User: The target is an OmpA family protein from Hyphomicrobiales, possibly a single domain of it.

Target sequence: MRQWLYCLAVLGLFSVPQVGFAQSAKTAGYSRDDVVNFLIEQADLGQSRAVCMGTKSECAAKTKPKGFDMLLTFDLDSARLSEAAQKNLDIISQALIDGRLKAAKFRVEGHTDARGGDKYNMTLSTERADAVVSYLEKKQVPADRLQAIGFGKSVPRTSNPFDPENRRVELKLSTE

Starting nanobody, numbered sequentially along the chain: EVQLVESGGGLVQAGGSLRLSCVASGIISFTDTLAWYRQPPGNERDWVATIRDEIALYADSVKGRFTVSRDNAKNTLYLQMNSLEPEDTATYYCWDRDRQIWGQGTLVTVSS

Here is the predicted structure of the unmutated complex.
């Protein structure tokens, strides 16, 4: 009986502090700071485009703007935001009100893969972008800083237009 | 100050062909994602074709008849239009997605 008691006491000691150094915040796949730093980098690339001293090709490569994939999930054939999507949008909303971004405007760009008709996909992607903007406005992002745009299947991210990775909503700095 | 200028529009009979060109001017070349749109008289602007990373995508109504291509050395986007139908009558615009700029358009009229 006594040999097992001090074995249990030893095992119990190392289990107490795991909460303190366990994963602190990465449940959504990105943090507020990840979003802010991405968008600041995109803003800096826009500035570099204005002062680029290279060839046409070199300047174009340096100034190619990118969108932030919000990693949103939607119900099948729906623009309704899932609970997981809302958790990600809560992080996005906090990033967009950061003081370093207060002069910036953003596009919310909806995309589909190439399955189905082009008109159906345009409508669905637009409705999804609209749902995202509406949610961010409820989270106190000023409406004049947001624009919803649907692209349907017209702008794939990968070399395979049918790739599920093409189903996305991106956040992008507005050029105007 | 980048401007996009379309050319190659005109009057053509049904079943004919046209090739449209779009040239970017200024010190900045095209970005990776370029598209053609068209606006039929009295209607909204409709997507026609996109080219990105050598991938071409087409609207259902033009698939198999139209071909989008680009020549980066000439900073030019092309739309080859074959087997034209009266429903293809529209002002055709090129679009640079990442800069969100449009050309001024070129009119294509397809007579029956």
């Amino acid at each position: 009986m006594r040999q097992w008691l001090y074995c249990l006491a030893v095992l119990g000691l190392f289990s107490v502090p795991q909460v303190g150094f366990a994963q602190s915040a990465k449940t959504a796949g990105y943090s507020r700071d990840d979003v802010v730093n991405f968008l600041i980098e995109q803003a800096d690339l826009g500035q570099s485009r204005a002062v680029c001293m290279g060839t046409k090709s070199e300047c174009a490569a340096k100034t190619k703007p990118k969108g932030f994939d919000m990693l949103l999930t939607f119900d099948l054939d729906s623009a309704r935001l899932s609970e997981a999507a809302q958790k990600n949008l809560d992080i996005i909303s906090q990033a967009l009100i950061d003081g370093r971004l207060k002069a910036a405007k953003f596009r919310v760009e909806g995309h589909t893969d190439a399955r189905g008709g082009d008109k159906y996909n345009m409508t669905l992607s637009t409705e999804r972008a609209d749902a995202v903007v509406s949610y961010l406005e409820k989270k106190q992002v000023p409406a004049d800083r947001l624009q919803a745009i649907g692209f349907g299947k017209s702008v794939p991210r990968t070399s395979n237009p049918f790739d599920p990775e093409n189903r996305r909503v991106e956040l992008k700095l507005s050029t105007e | 100050e980048v401007q996009l200028v379309e050319s190659g529009g005109g009057l053509v009979q049904a079943g004919g062909s046209l090739r449209l060109s779009c040239v970017a001017s200024g010190i900045i070349s095209f970005t990776d994602t370029l598209a053609w749109y068209r606006q039929p008289p009295g209607n909204e602007r409709d997507w026609v074709a996109t080219i990105r990373d050598e991938i071409a995508l087409y609207a259902d109504s033009v698939k198999g008849r139209f071909t989008v291509s680009r020549d980066n050395a000439k900073n030019t986007l092309y739309l080859q239009m074959n087997s034209l139908e009266p429903e293809d009558t529209a002002t055709y615009y090129c679009w640079d997605r990442d800069r969100q700029i449009w050309g001024q358009g070129t009119l294509v009229t397809v007579s029956s």

Reply: All structures and effects on binding here are computed predictions, not measurements.

User: The binder's Thr50, in CDR2, rests against target Ser154 and hydrogen-bonds to its backbone. What does T50R do?

Reply: Predicted affinity decreases, and the variant has no reliable pose. Threonine holds its hydroxyl close to the binder's backbone, so the much longer arginine probably cannot make the same short-range bond.

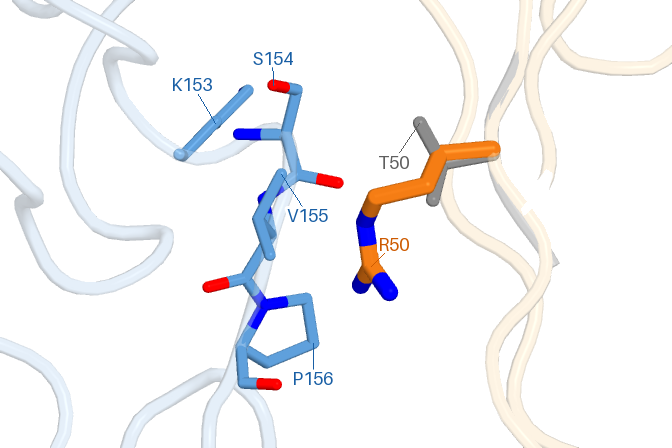
T50R overlaid on the earlier pose near target Ser154, with the old side chain gray, the new one orange and target residues blue. These views use one predicted model apiece and draw its polar contacts as dashes; the discussion ignores those that don't recur across predictions.

User: What about L57Q? This CDR2 leucine lies against target Lys153.

Reply: The edit lowers predicted affinity and leaves the binder's placement uncertain. Leucine can pack along the hydrocarbon part of a lysine, and a polar amide is probably a poor substitute.

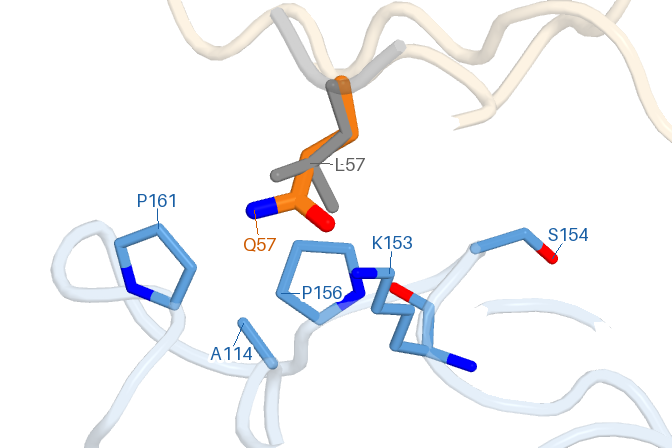
L57Q with target Lys153, Pro156 and Pro161.

User: Ile28 in CDR1 only grazes target Lys56. How does I28G fare?

Reply: Predicted affinity falls, with no dependable pose. So faint a contact hardly explains that, though glycine may loosen the loop.

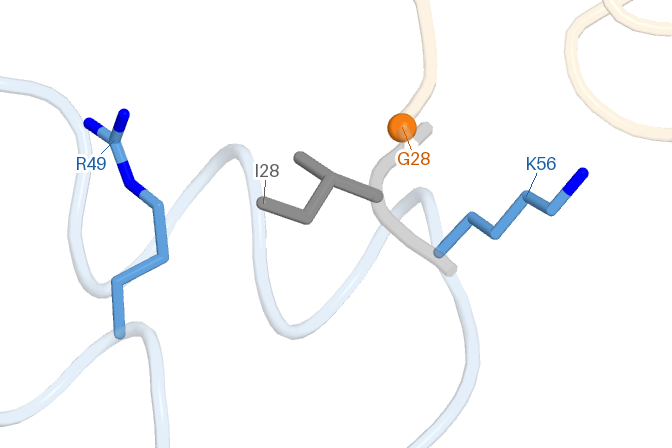
I28G with target Arg49 and Lys56.

User: Asp98 in CDR3 touches target Pro65 and forms a salt bridge with target Lys172. What happens with D98W?

Reply: There is a decrease in predicted affinity, and the complex is not modelled with confidence. Tryptophan cannot keep the salt bridge, and its bulk may be hard to accommodate.

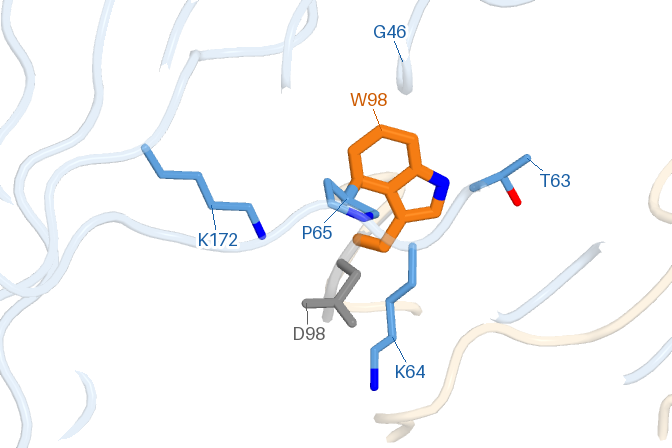
D98W with target Lys64, Pro65 and Lys172.

User: And S29E, where the CDR1 serine brushes target Lys56 and Ala60?

Reply: Predicted affinity drops, and no clear pose emerges. A glutamate near a lysine might seem attractive, and serine's light contacts do not explain the loss.

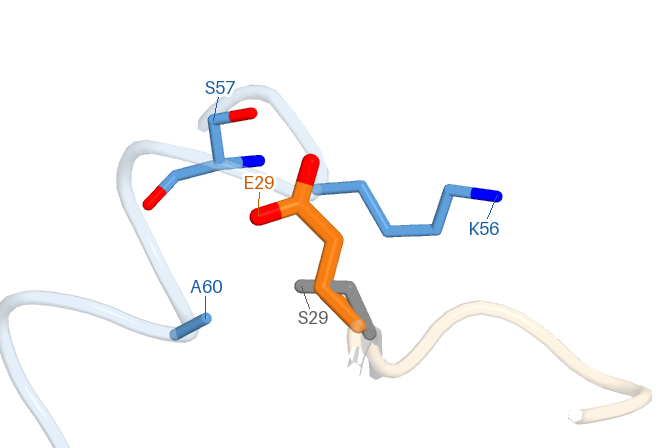
S29E overlaid on the earlier pose near target Lys56, Ser57 and Ala60.

User: Asp32, also in CDR1, sits against target Lys64 in a salt bridge. What does D32S do?

Reply: It decreases predicted affinity and leaves the pose in doubt. Serine is polar but neutral, which suggests that the negative charge facing Lys64 matters.

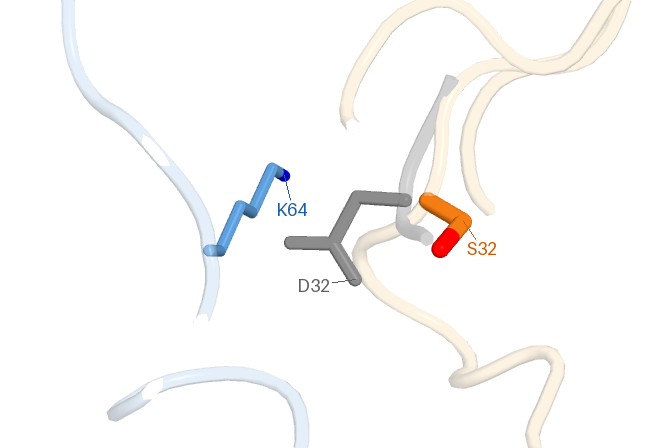
D32S with target Lys64.

User: Arg99 in CDR3 just reaches target Thr63 and Thr175. How about R99L?

Reply: Predicted affinity is about the same, so the starting sequence remains the working design. Leu99 has no lasting contact with the target. Elsewhere, the backbone of binder Gly26 bonds to target Lys56 and binder Arg52 bonds to the backbone of target Thr158, while binder Asp32 stops packing on Lys64. Position 99 seems to contribute little.

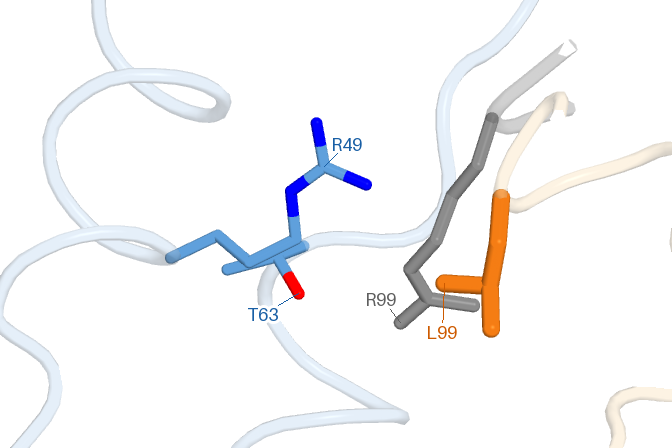
R99L with target Arg49 and Thr63.

User: Ile55 in CDR2 packs against target Ser159 and Pro161. What comes of I55L?

Reply: Predicted affinity increases greatly, and this variant becomes the working design. Leu55 keeps the contact with Pro161 and trades Ser159 for Pro156, while binder Asp32 loses its packing on target Lys64. Leucine has the same atoms as isoleucine but branches farther from the backbone, which probably lets it fit against both nonpolar proline rings.

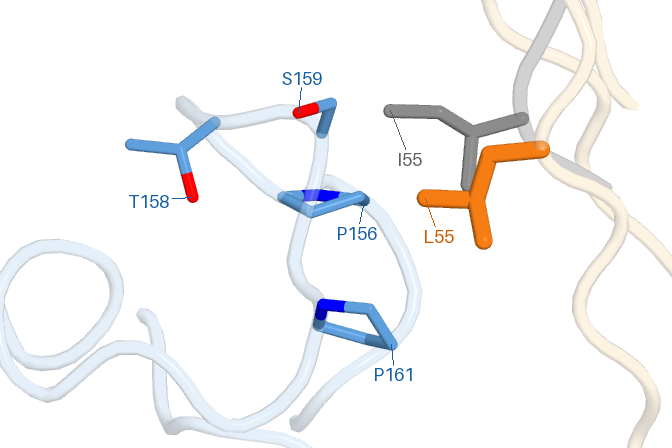
I55L with target Pro156, Ser159 and Pro161.

User: In this working design, binder Thr50 still touches target Ser154 and bonds to its backbone. What does T50Q do?

Reply: Predicted affinity decreases sharply, and the pose is unreliable. Glutamine can form hydrogen bonds, but like arginine it is longer than threonine. Together the two variants suggest that this spot needs a compact side chain.

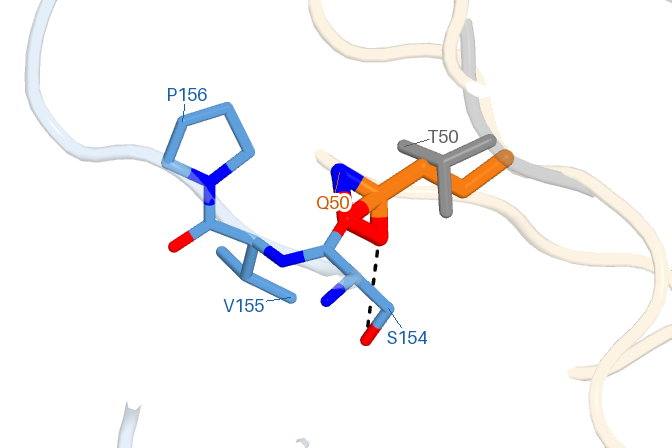
T50Q with target Ser154, Val155 and Pro156.

User: Arg52 in CDR2 now bonds to the backbones of target Arg157 and Thr158, and leans on Thr158. What about R52W?

Reply: The loss in predicted affinity is large, and the binder finds no definite placement. A broad, rigid ring probably cannot follow this target loop as a slender, flexible side chain does.

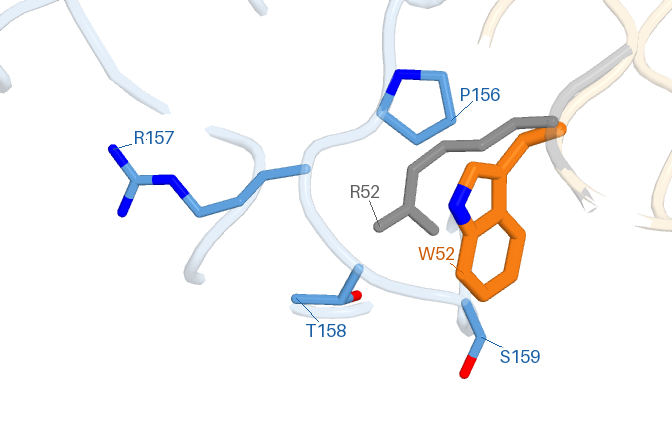
R52W overlaid on the earlier pose near target Pro156, Arg157 and Thr158.

User: Gly26 in CDR1 has no consistent contact with the target in the working design. What does G26R do?

Reply: It leaves predicted affinity essentially unchanged and is not kept. Arg26 makes no lasting contact either, so it probably faces solvent. Elsewhere, binder Arg97 comes near the similarly charged target Arg107.

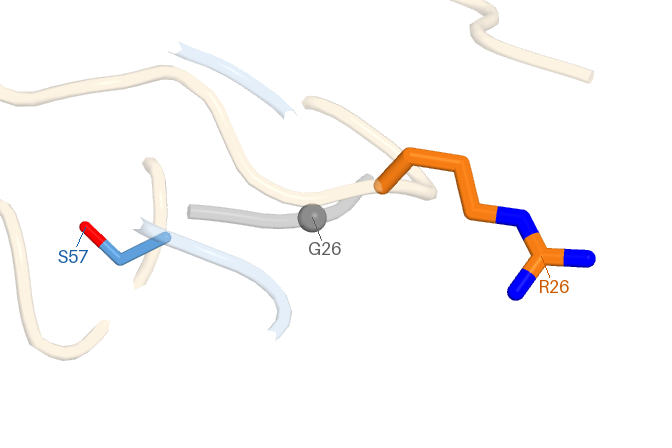
G26R with target Ser57.

User: Tyr58 in CDR2 makes only glancing contact with target Lys153. How does Y58R fare?

Reply: Predicted affinity falls steeply. Arg58 merely skims target Asp118, so the contacts do not account for a loss this large. The tyrosine may help support the binder's own structure around CDR2.

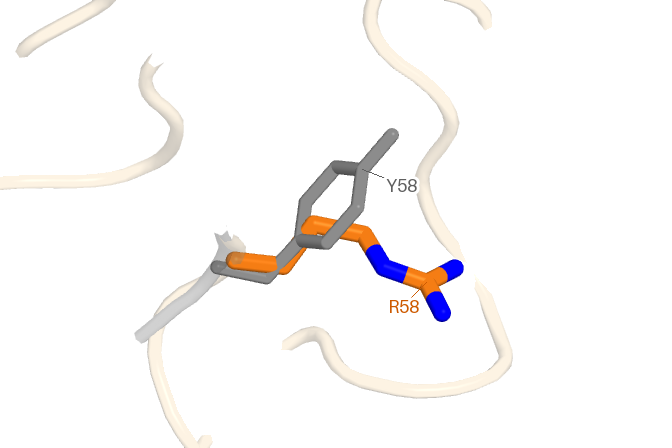
Y58R, with no target residue close enough to be drawn.

User: Binder Leu57 now lies against target Pro156 and Pro161. What happens with L57R?

Reply: A large decrease in predicted affinity follows, with no trustworthy pose. Arginine brings a charge to a nonpolar patch close to target Lys153. Since neutral glutamine also loses ground here, the likely common cause is the loss of leucine's hydrophobic packing.

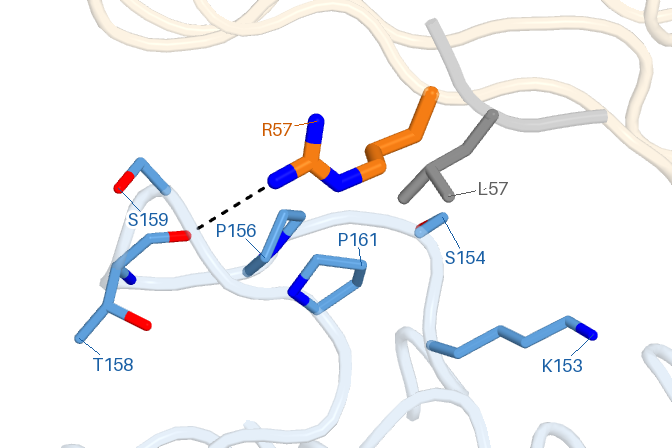
L57R with target Lys153, Pro156 and Pro161.

User: Ala59 in CDR2 lightly touches target Asp118. And A59K?

Reply: Predicted affinity decreases, even though Lys59 forms a salt bridge with Asp118. The new contact does not explain the result. An exposed salt bridge often gains little over contact with water, and the lysine might disturb the neighboring binder Asp60, which also engages Asp118.

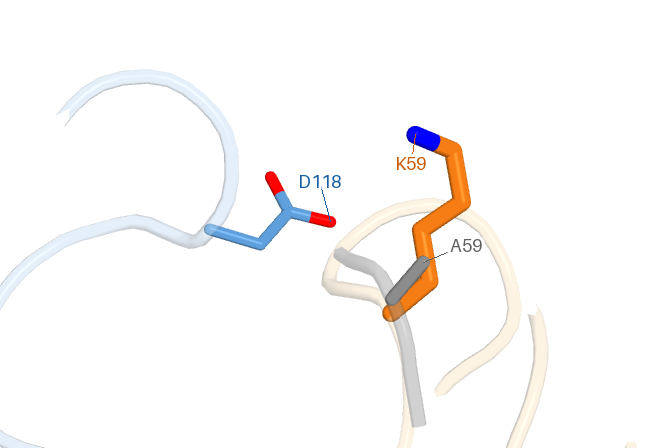
A59K with target Asp118.

User: Back at binder Arg52, with its bonds to the backbones of target Arg157 and Thr158, what does R52P do?

Reply: It cuts predicted affinity heavily and leaves the pose unresolved. Proline has neither the reach nor a hydrogen-bond donor for that loop, and it may also distort CDR2.

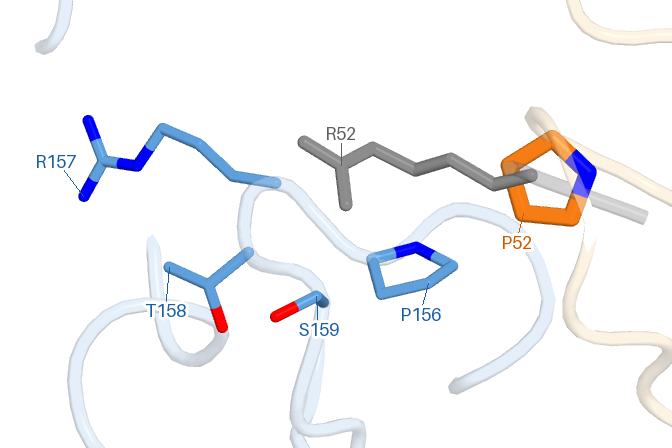
R52P with target Pro156, Arg157 and Thr158.

User: How about R52K, replacing the same arginine that bonds to the target backbone and rests on Thr158?

Reply: Predicted affinity increases, so R52K joins I55L in the working design. Lys52 lies along target Pro156, Arg157 and Thr158 without the arginine's backbone hydrogen bonds, so those appear dispensable. Set beside tryptophan and proline, this suggests that the position suits a long, flexible, positively charged side chain, with the slimmer lysine perhaps fitting more easily.

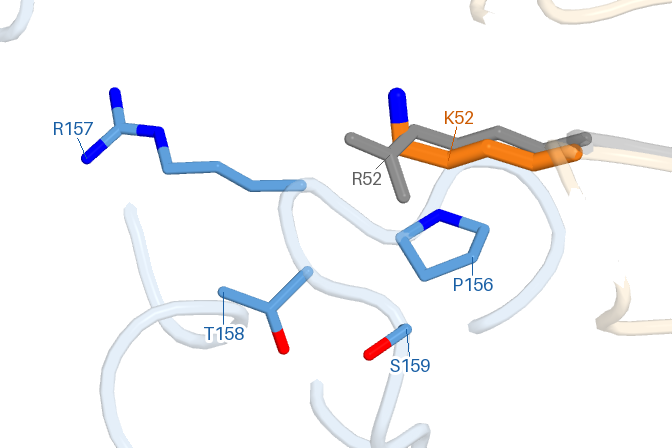
R52K with target Pro156, Arg157 and Thr158.

User: Arg97 in CDR3 forms salt bridges with target Glu109 and Glu170 and touches Val155, but it also sits near the target's positive Arg168 and Lys172. What does R97Y do?

Reply: It raises predicted affinity and is carried into the working design. Tyr97 hydrogen-bonds to target Glu109 and Lys172 and packs against Glu109, Phe151 and Val155. Binder Thr31 also gains a hydrogen bond to target Lys64, while binder Lys52 and Trp95 lose their packing on target Pro156 and Val155, respectively.

The site mixes both charges with nonpolar surface. A neutral tyrosine can bond to either charge and cover the nonpolar part without being repelled, which plausibly outweighs the lost salt bridges.

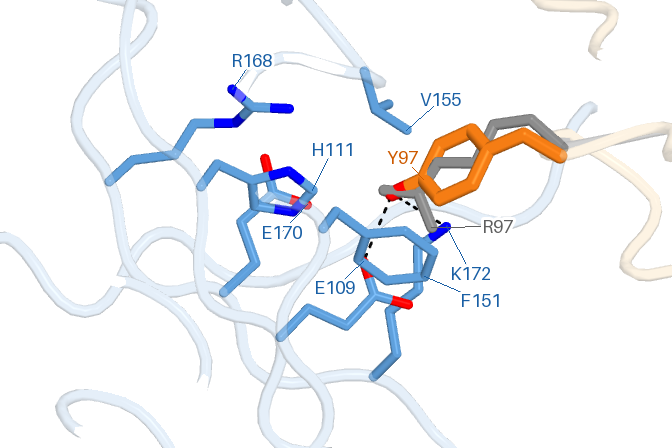
R97Y with target Glu109, Phe151, Val155, Glu170 and Lys172.

User: Which design is best overall?

Reply: The one carrying R52K + I55L + R97Y. Its predicted affinity is far above that of the starting nanobody, and its interface is modelled with confidence.

Final sequence: EVQLVESGGGLVQAGGSLRLSCVASGIISFTDTLAWYRQPPGNERDWVATIKDELALYADSVKGRFTVSRDNAKNTLYLQMNSLEPEDTATYYCWDYDRQIWGQGTLVTVSS

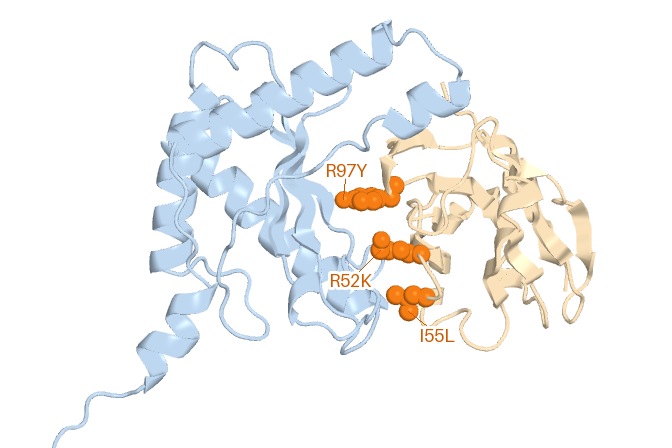
The whole final complex, with the target pale blue, the binder pale orange and the side chains changed by R52K + I55L + R97Y as orange spheres.

User: What does this target want from a binder?

Reply: The predictions favor a close fit to the target loop from Lys153 to Pro161. Leucines at binder positions 55 and 57 cover Pro156 and Pro161, and the compact Thr50 bonds to the backbone of Ser154. Lysine is the best residue tried at binder position 52, although it is not among the firm contacts in the final model.

In CDR3, the predictions favor tyrosine at 97, with its ring on target Phe151 and Val155 and hydrogen bonds to Glu109 and Lys172. They also favor keeping binder Asp32 and Asp98, which both end up against target Lys64. The framework contributes too, though no edit tests it: Asp46 pairs with target Lys119, Asp60 pairs with Lys153 and bonds to Asp118, and Trp47 packs against Asp118, Lys153 and Ser154.

The binder edits to avoid are long side chains at 50, polar or charged ones at 57, tryptophan or proline at 52, and those that remove the charge at 32 or 98. Light contact is no guarantee that a position is free to change, since the edits at 28, 29, 58 and 59 all decrease predicted affinity, while those at 26 and 99 make little difference. Across these variants, well-fitted packing appears to count for more than an extra salt bridge.